The target was a carboxyltransferase domain-containing protein from Pseudomonadaceae.

Target sequence: RNHHNSVARDSAFEWFSDKKESKKRCTCAWEWLEKHHLRPHSRQLPISNYNELLMFFDHAALGRHEQKAMIQEIKKRWNRQQFDERNADKKQINVMLSKAVIAKLDELAKQHGLKRAQVIETLVRMEAETSAHLAST

Starting nanobody, numbered sequentially along the chain: EVQLVESGGGVVQPGGSLRLSCVASRITFSSMVMAWYRQTPGNQRDWLATISSVGNALYADSVKGRFTVSRDNAKNTVYLQMNSLRPEDTALYYCRDVYDDYWGQGTLVTVSS

Backbone model:
Amino acid sequence: RNHHNSVARDSAFEWFSDKKESKKRCTCAWEWLEKHHLRPHSRQLPISNYNELLMFFDHAALGRHEQKAMIQEIKKRWNRQQFDERNADKKQINVMLSKAVIAKLDELAKQHGLKRAQVIETLVRMEAETSAHLAST
Amino acid sequence: EVQLVESGGGVVQPGGSLRLSCVASRITFSSMVMAWYRQTPGNQRDWLATISSVGNALYADSVKGRFTVSRDNAKNTVYLQMNSLRPEDTALYYCRDVYDDYWGQGTLVTVSS
């Protein structure tokens, strides 16, 4: 009886069937449901794979628009997790720099096809190895 | 088993407001995920809003900003505050116990001048 809804469902849930990320994406869905208290009170075991995710949503019988809204929120959570993982060895700093220096930073970034942070990191690494500039100031 | 009873429907002019109530008979109401739907004749039920056991809400795009779902666990009640009502909001409104799939009888909302 599980095959009667295959066409409409596949498009909405395709993102969760990713060849490499499927388990993590399904875990993200469960974590979102749990954090927002949107899981059924009777289900204690997490969704951990694609088949379990499909069974969950098939049983819940949510409307198409409700499923779409939940999936959008789950993708936002996933994107935040991916951002945090890519930046796990980084910290944000807040500094006040002169407008003239910021303009030169942007010019260097454009000239070399880099972001501001990449320019700063590159120059700091170079000075740490060479001591060519700060020692003469 | 759950009994869900909606109330608060009526006739209101465009731009008006109504507050719907859904009273649940279940002792476990505080753990239930509840939703509001509406239905026009000849059409499928349309999802409007879902509210978690602790009050986190999710809305359909068509009502976001106009409708607000809330709950009072002490009274076993879910509310739907409907503002800026339009003629296309005319429908029979249902509450639903989402994961146990219980529905109320519905309360009729008519938006007409």

All structures and outcomes described here were predicted by computer, and none was measured in an experiment.

The first candidate combined Ser31Ala in CDR1 with Tyr99Leu in CDR3. Ser31 had rested against target His41, while Tyr99 had touched target Leu38, Arg39, Pro40, Phe56 and Ala60 and hydrogen-bonded to the Leu38 backbone. The pair scored below the starting design, which remained the current lead. No reliable binding pose emerged. Losing the well-connected tyrosine was the likelier cause, though this candidate could not separate the mutations.

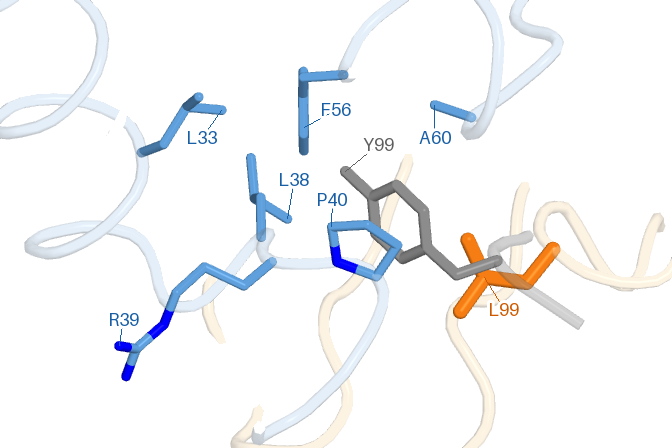
Tyr99Leu, with the old side chain gray, the new one orange and target residues, including Leu38, Pro40 and Phe56, blue. Here and below, any dashes link polar atoms that lie close in one sampled model; some don't hold up in repeat predictions, and the text doesn't count them.

Val98Ile and Tyr99Phe were tried together next. Val98 had only grazed target Ala60 and Leu62, whereas Tyr99 had lain in the largely hydrophobic patch around target Phe56. The predicted effect was negative. Although both mutations were conservative, the nanobody could not be placed with confidence, perhaps because phenylalanine lacks the tyrosine's hydrogen-bonding hydroxyl.

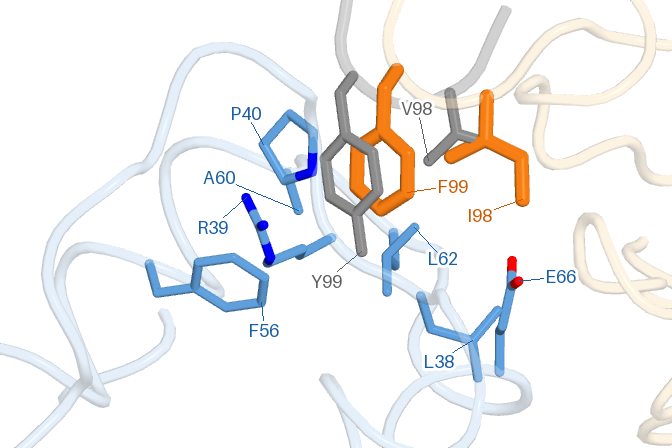
Val98Ile and Tyr99Phe near target Leu38, Phe56, Ala60 and Leu62.

Tyr99Leu was then made alone, replacing the ring that had contacted target Pro40 and Phe56. This candidate scored below the current lead and had no dependable pose. The mutation was therefore harmful without Ser31Ala, suggesting that hydrophobic character alone did not satisfy this site.

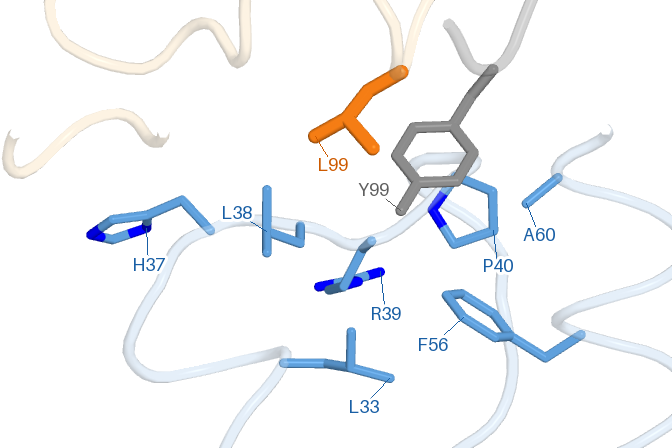
Tyr99Leu among target Leu38, Arg39, Pro40, Phe56 and Ala60.

In CDR2, Ser53Thr added a methyl group to a residue that had just brushed target His37. The predicted effect was positive, and the candidate became the current lead. Thr53 touched His37 just as lightly, but binder Tyr37, in the framework, gained a hydrogen bond to the backbone of target Gly63. A small shift in how the nanobody sat may have helped; the local contacts did not explain the gain.

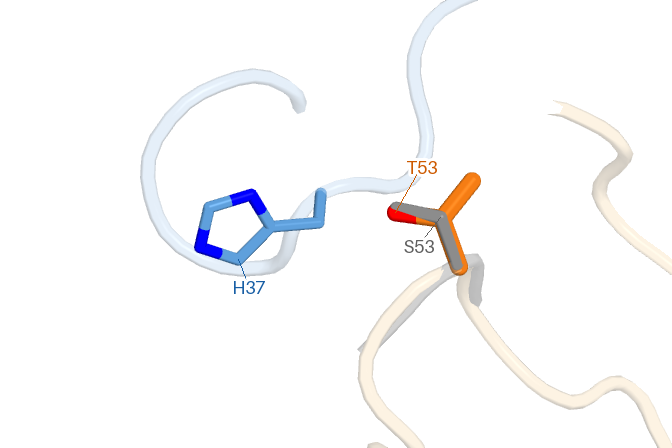
Ser53Thr beside target His37.

With Thr53 in place, Tyr99Phe removed only the hydroxyl from the residue that had bonded to the backbone of target Leu38. The result scored far below the current lead, and no convincing complex was predicted. Since the ring was preserved, the hydrogen bond probably mattered greatly. An exposed backbone carbonyl tends to need a donor when a binder displaces the water around it.

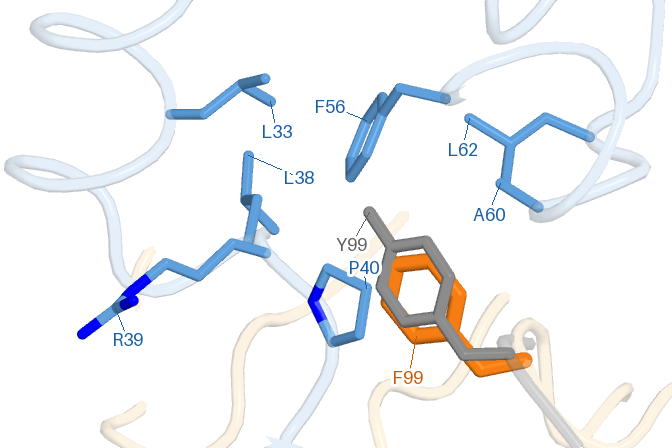
Tyr99Phe with target Leu38, Pro40, Phe56 and Ala60.

Another candidate paired Val98Phe with Tyr99Trp. Val98 had made glancing contact with target Ala60, Leu62 and Glu66, and Tyr99 had held its place between target Leu38 and Phe56. This pair scored above the current lead, so both mutations were carried forward.

Trp99 kept the bond to the Leu38 backbone and reached target Leu33, Leu62 and Met70, though no longer Arg39. Phe98 lay against target Leu62, Glu66 and Met70. Elsewhere, binder Tyr37 gained packing against Glu66 but lost its Gly63 bond, binder Thr50 lost a hydrogen bond to Glu66, and binder Leu58 left target Trp32. The indole plausibly filled the patch better while still offering a donor, but neither mutation could be credited alone.

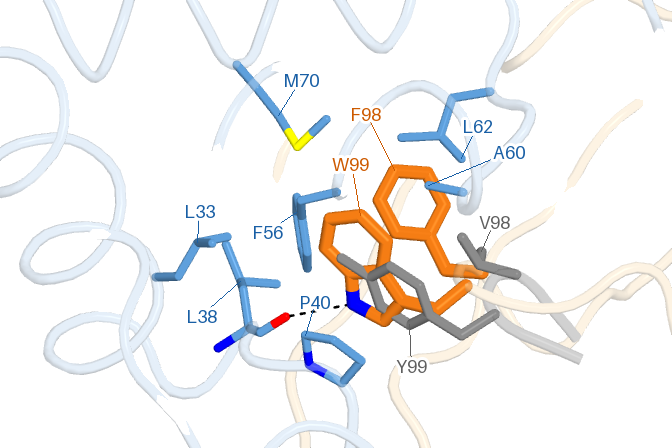
Val98Phe and Tyr99Trp with target Leu33, Leu38, Phe56, Leu62 and Met70.

Ser52Glu and Thr53Gly changed adjacent CDR2 residues. Ser52 had bonded to the backbone of target His36 and touched target His37 and Leu38, while Thr53 by now shared a backbone-to-backbone hydrogen bond with His37. The predicted effect was strongly negative, leaving no trustworthy pose. Glutamate may have been too long or too charged for this close approach, and glycine may have loosened the loop.

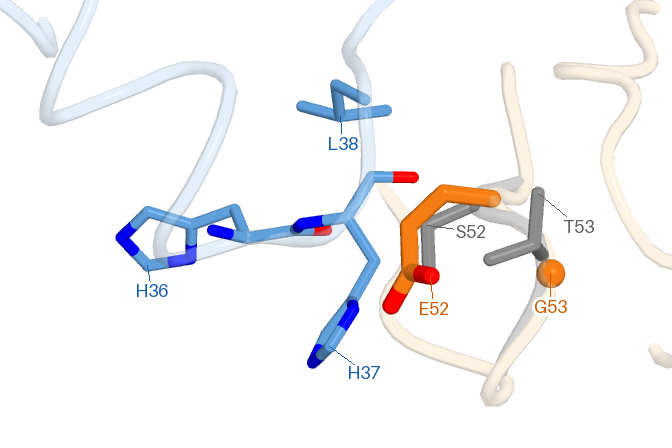
Ser52Glu and Thr53Gly laid onto the earlier design's pose, near target His36, His37 and Leu38.

Val54Lys put a long, charged side chain where valine had leaned on target His37. It scored about level with the current lead and was not kept. Lysine maintained the contact, possibly through its hydrocarbon stem while the charge faced water.

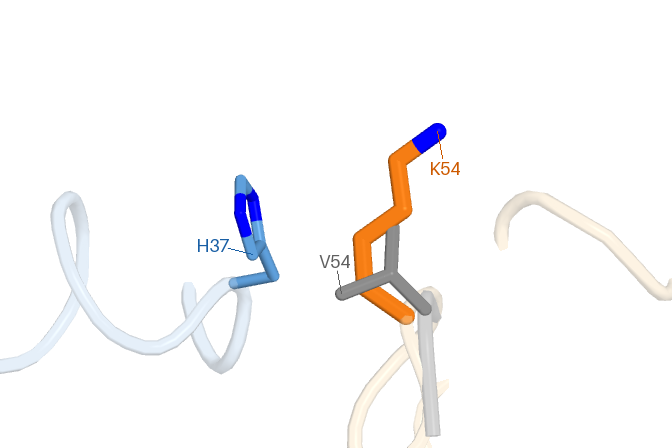
Val54Lys next to target His37.

Trp99Leu replaced the indole that had spanned the target's hydrophobic patch and bonded to its Leu38 backbone. The candidate scored far below the current lead, and its placement was uncertain. As when it replaced tyrosine, leucine supplied neither a broad ring nor a side-chain donor, which likely explained the drop.

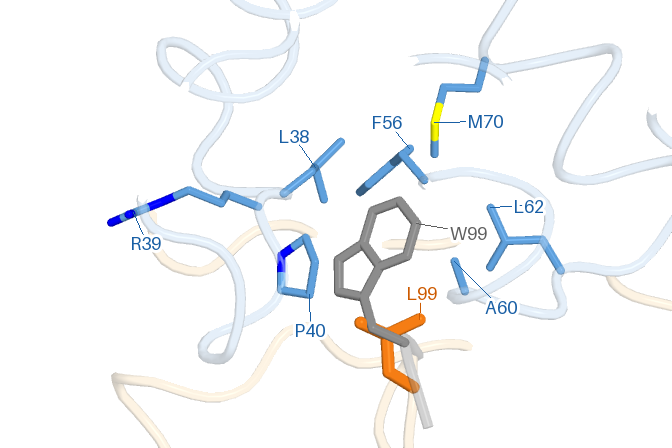
Trp99Leu among target Leu38, Pro40, Phe56, Leu62 and Met70.

Ser31His and Ser52Trp exchanged two serines for rings. Ser31 had contacted target His41, and Ser52 had sat against the target stretch from His36 to Leu38. Together they had a large negative predicted effect, with no credible pose. Crowding by tryptophan was a reasonable explanation, consistent with the glutamate candidate, although position 52 was never mutated alone.

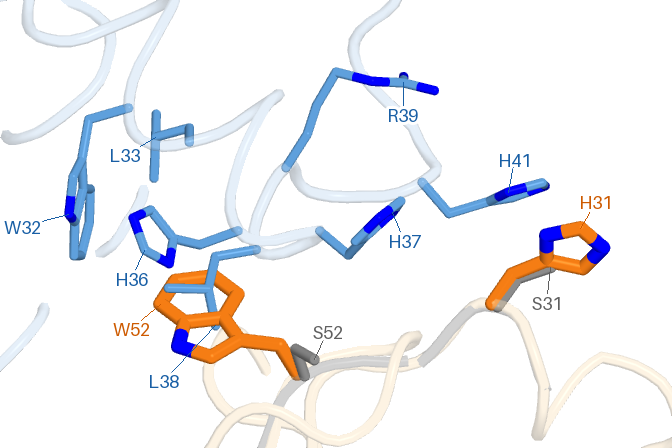
Ser31His and Ser52Trp laid onto the earlier design's pose, with target His36, His37, Leu38 and His41.

Leu58Val shortened a CDR2 side chain that had rested on target Ala69. It scored far below the current lead, and the complex could not be modelled reliably. Valine is shorter and branches closer to the backbone, so it may have failed to reach the target helix.

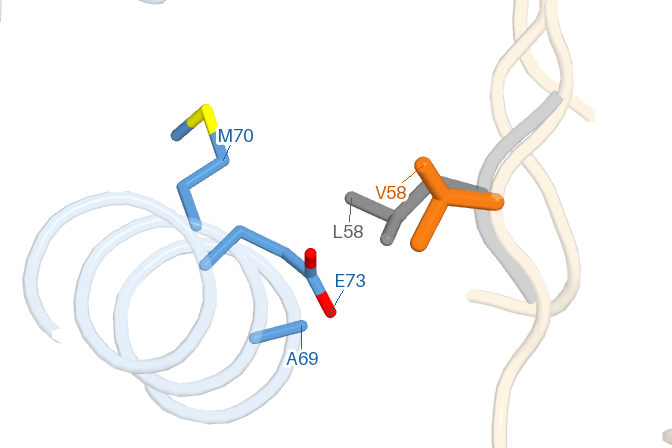
Leu58Val laid onto the earlier design's pose, near target Ala69, Met70 and Glu73.

Phe98Asn substituted a small amide for the ring that had covered target Leu62, Glu66 and Met70. The predicted effect was positive, making this the current lead. Asn98 gave up that packing and hydrogen-bonded to Glu66. Binder Thr50 regained its own Glu66 bond, and binder Tyr37 shifted its packing from Glu66 to target Gly63, again bonding to that backbone. Binder Ser52 lost its bond to target His36. The Glu66 carboxylate apparently suited polar partners better than a nonpolar ring.

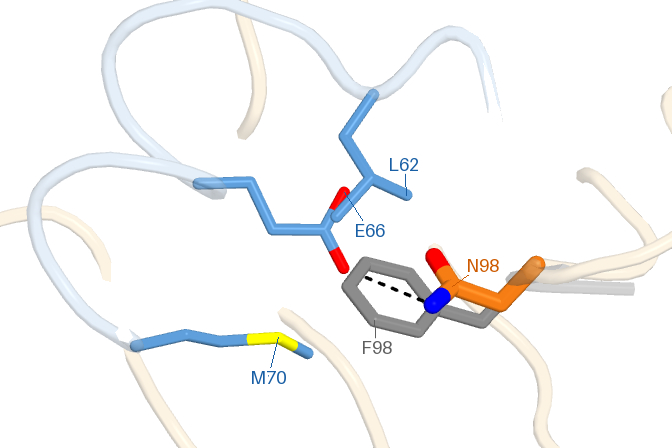
Phe98Asn with target Leu62, Glu66 and Met70.

Arg96Lys preserved the charge of a CDR3 residue that had hydrogen-bonded to the backbone of target Ala60. The predicted effect was neutral, and arginine stayed. Lysine made no persistent contact with the target, which suggested that the arginine's bond contributed little.

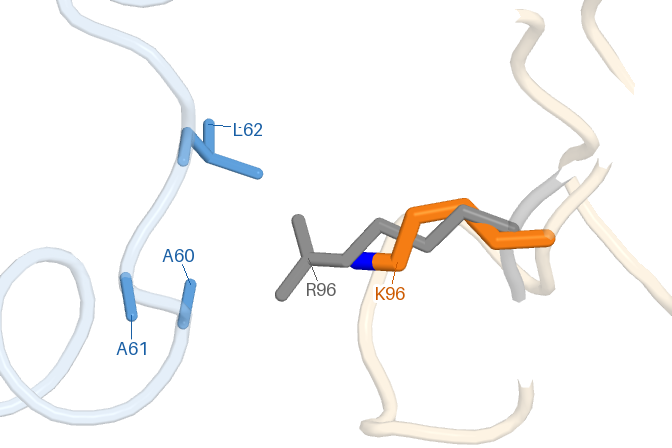
Arg96Lys near target Ala60, Ala61 and Leu62.

Ser31Asp introduced a negative charge where serine had touched target His41. Scoring roughly the same as the current lead, it was not adopted. Aspartate still lay against His41, and its charge seemed to bring no advantage.

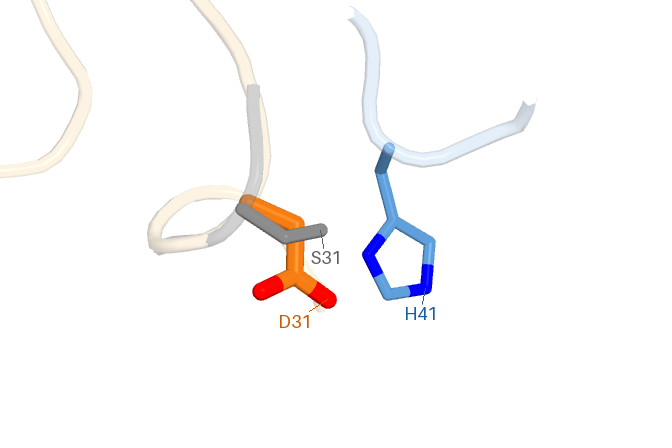
Ser31Asp beside target His41.

Trp99Gln was combined with Asp100Ser. Trp99 had contacted target Leu33, Pro40, Phe56, Ala60, Leu62 and Met70 and bonded to the Leu38 backbone, whereas Asp100 had only skimmed target Ser42. This candidate scored far below the current lead and lacked a well-defined pose. Glutamine can donate a hydrogen bond, so the lost aromatic surface was the probable cause, though Asp100Ser may have contributed.

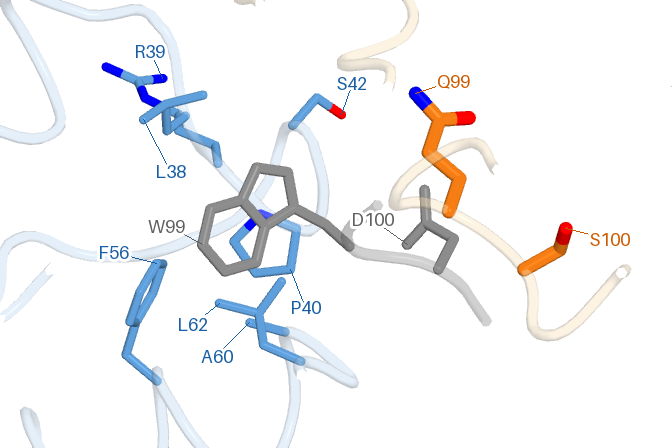
Trp99Gln and Asp100Ser with target Leu38, Pro40, Ser42 and Phe56.

Ser31Lys placed a positive charge at the serine's contact with target His41. The prediction was essentially unchanged, so serine was retained. Lysine also rested against His41, and tolerance of either charge implied that this contact was not selective.

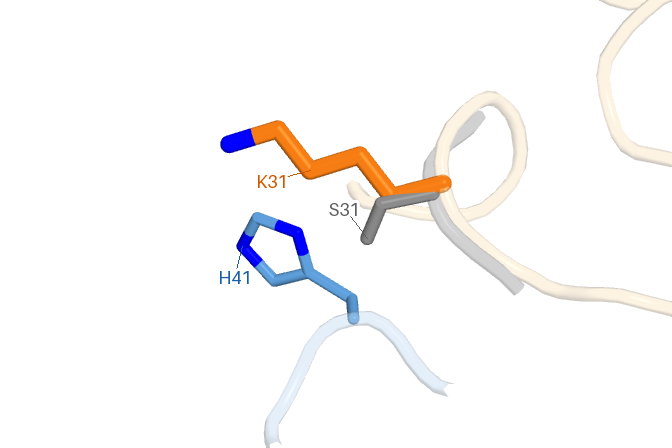
Ser31Lys beside target His41.

The best design overall carried Ser53Thr, Val98Asn and Tyr99Trp. It scored far above the starting nanobody, and its interface was predicted with moderate confidence.

Final sequence: EVQLVESGGGVVQPGGSLRLSCVASRITFSSMVMAWYRQTPGNQRDWLATISTVGNALYADSVKGRFTVSRDNAKNTVYLQMNSLRPEDTALYYCRDNWDDYWGQGTLVTVSS

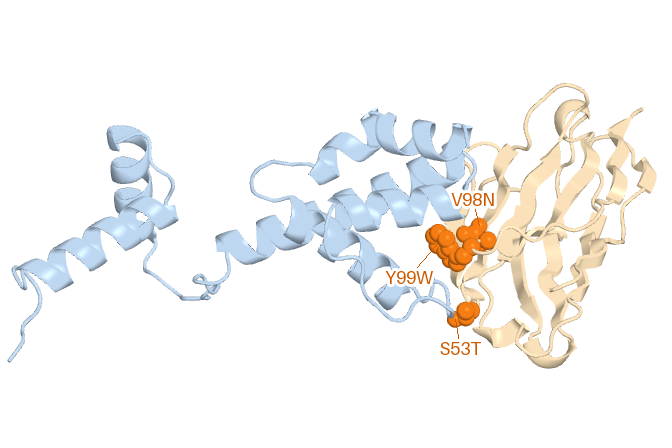
The whole final complex, with the target pale blue, the binder pale orange and the side chains changed by Ser53Thr, Val98Asn and Tyr99Trp as orange spheres.

Against this target, the predictions most clearly favored a large aromatic side chain with a hydrogen-bond donor at binder position 99, covering the patch around target Phe56 and bonding to the Leu38 backbone. Tryptophan and tyrosine met both needs, while candidates with leucine, phenylalanine or glutamine scored lower. Around target Glu66, the predictions favored polar partners, with binder Asn98 joining Tyr37 and Thr50. Binder Trp47 lay along the same target helix but was never varied.

In CDR2, they favored threonine over serine at 53 and leucine over valine at 58. Paired mutations argued more tentatively for keeping 52 small and avoiding glycine at 53. Binder positions 31, 54 and 96 accepted the charged residues tried there, without predicted benefit.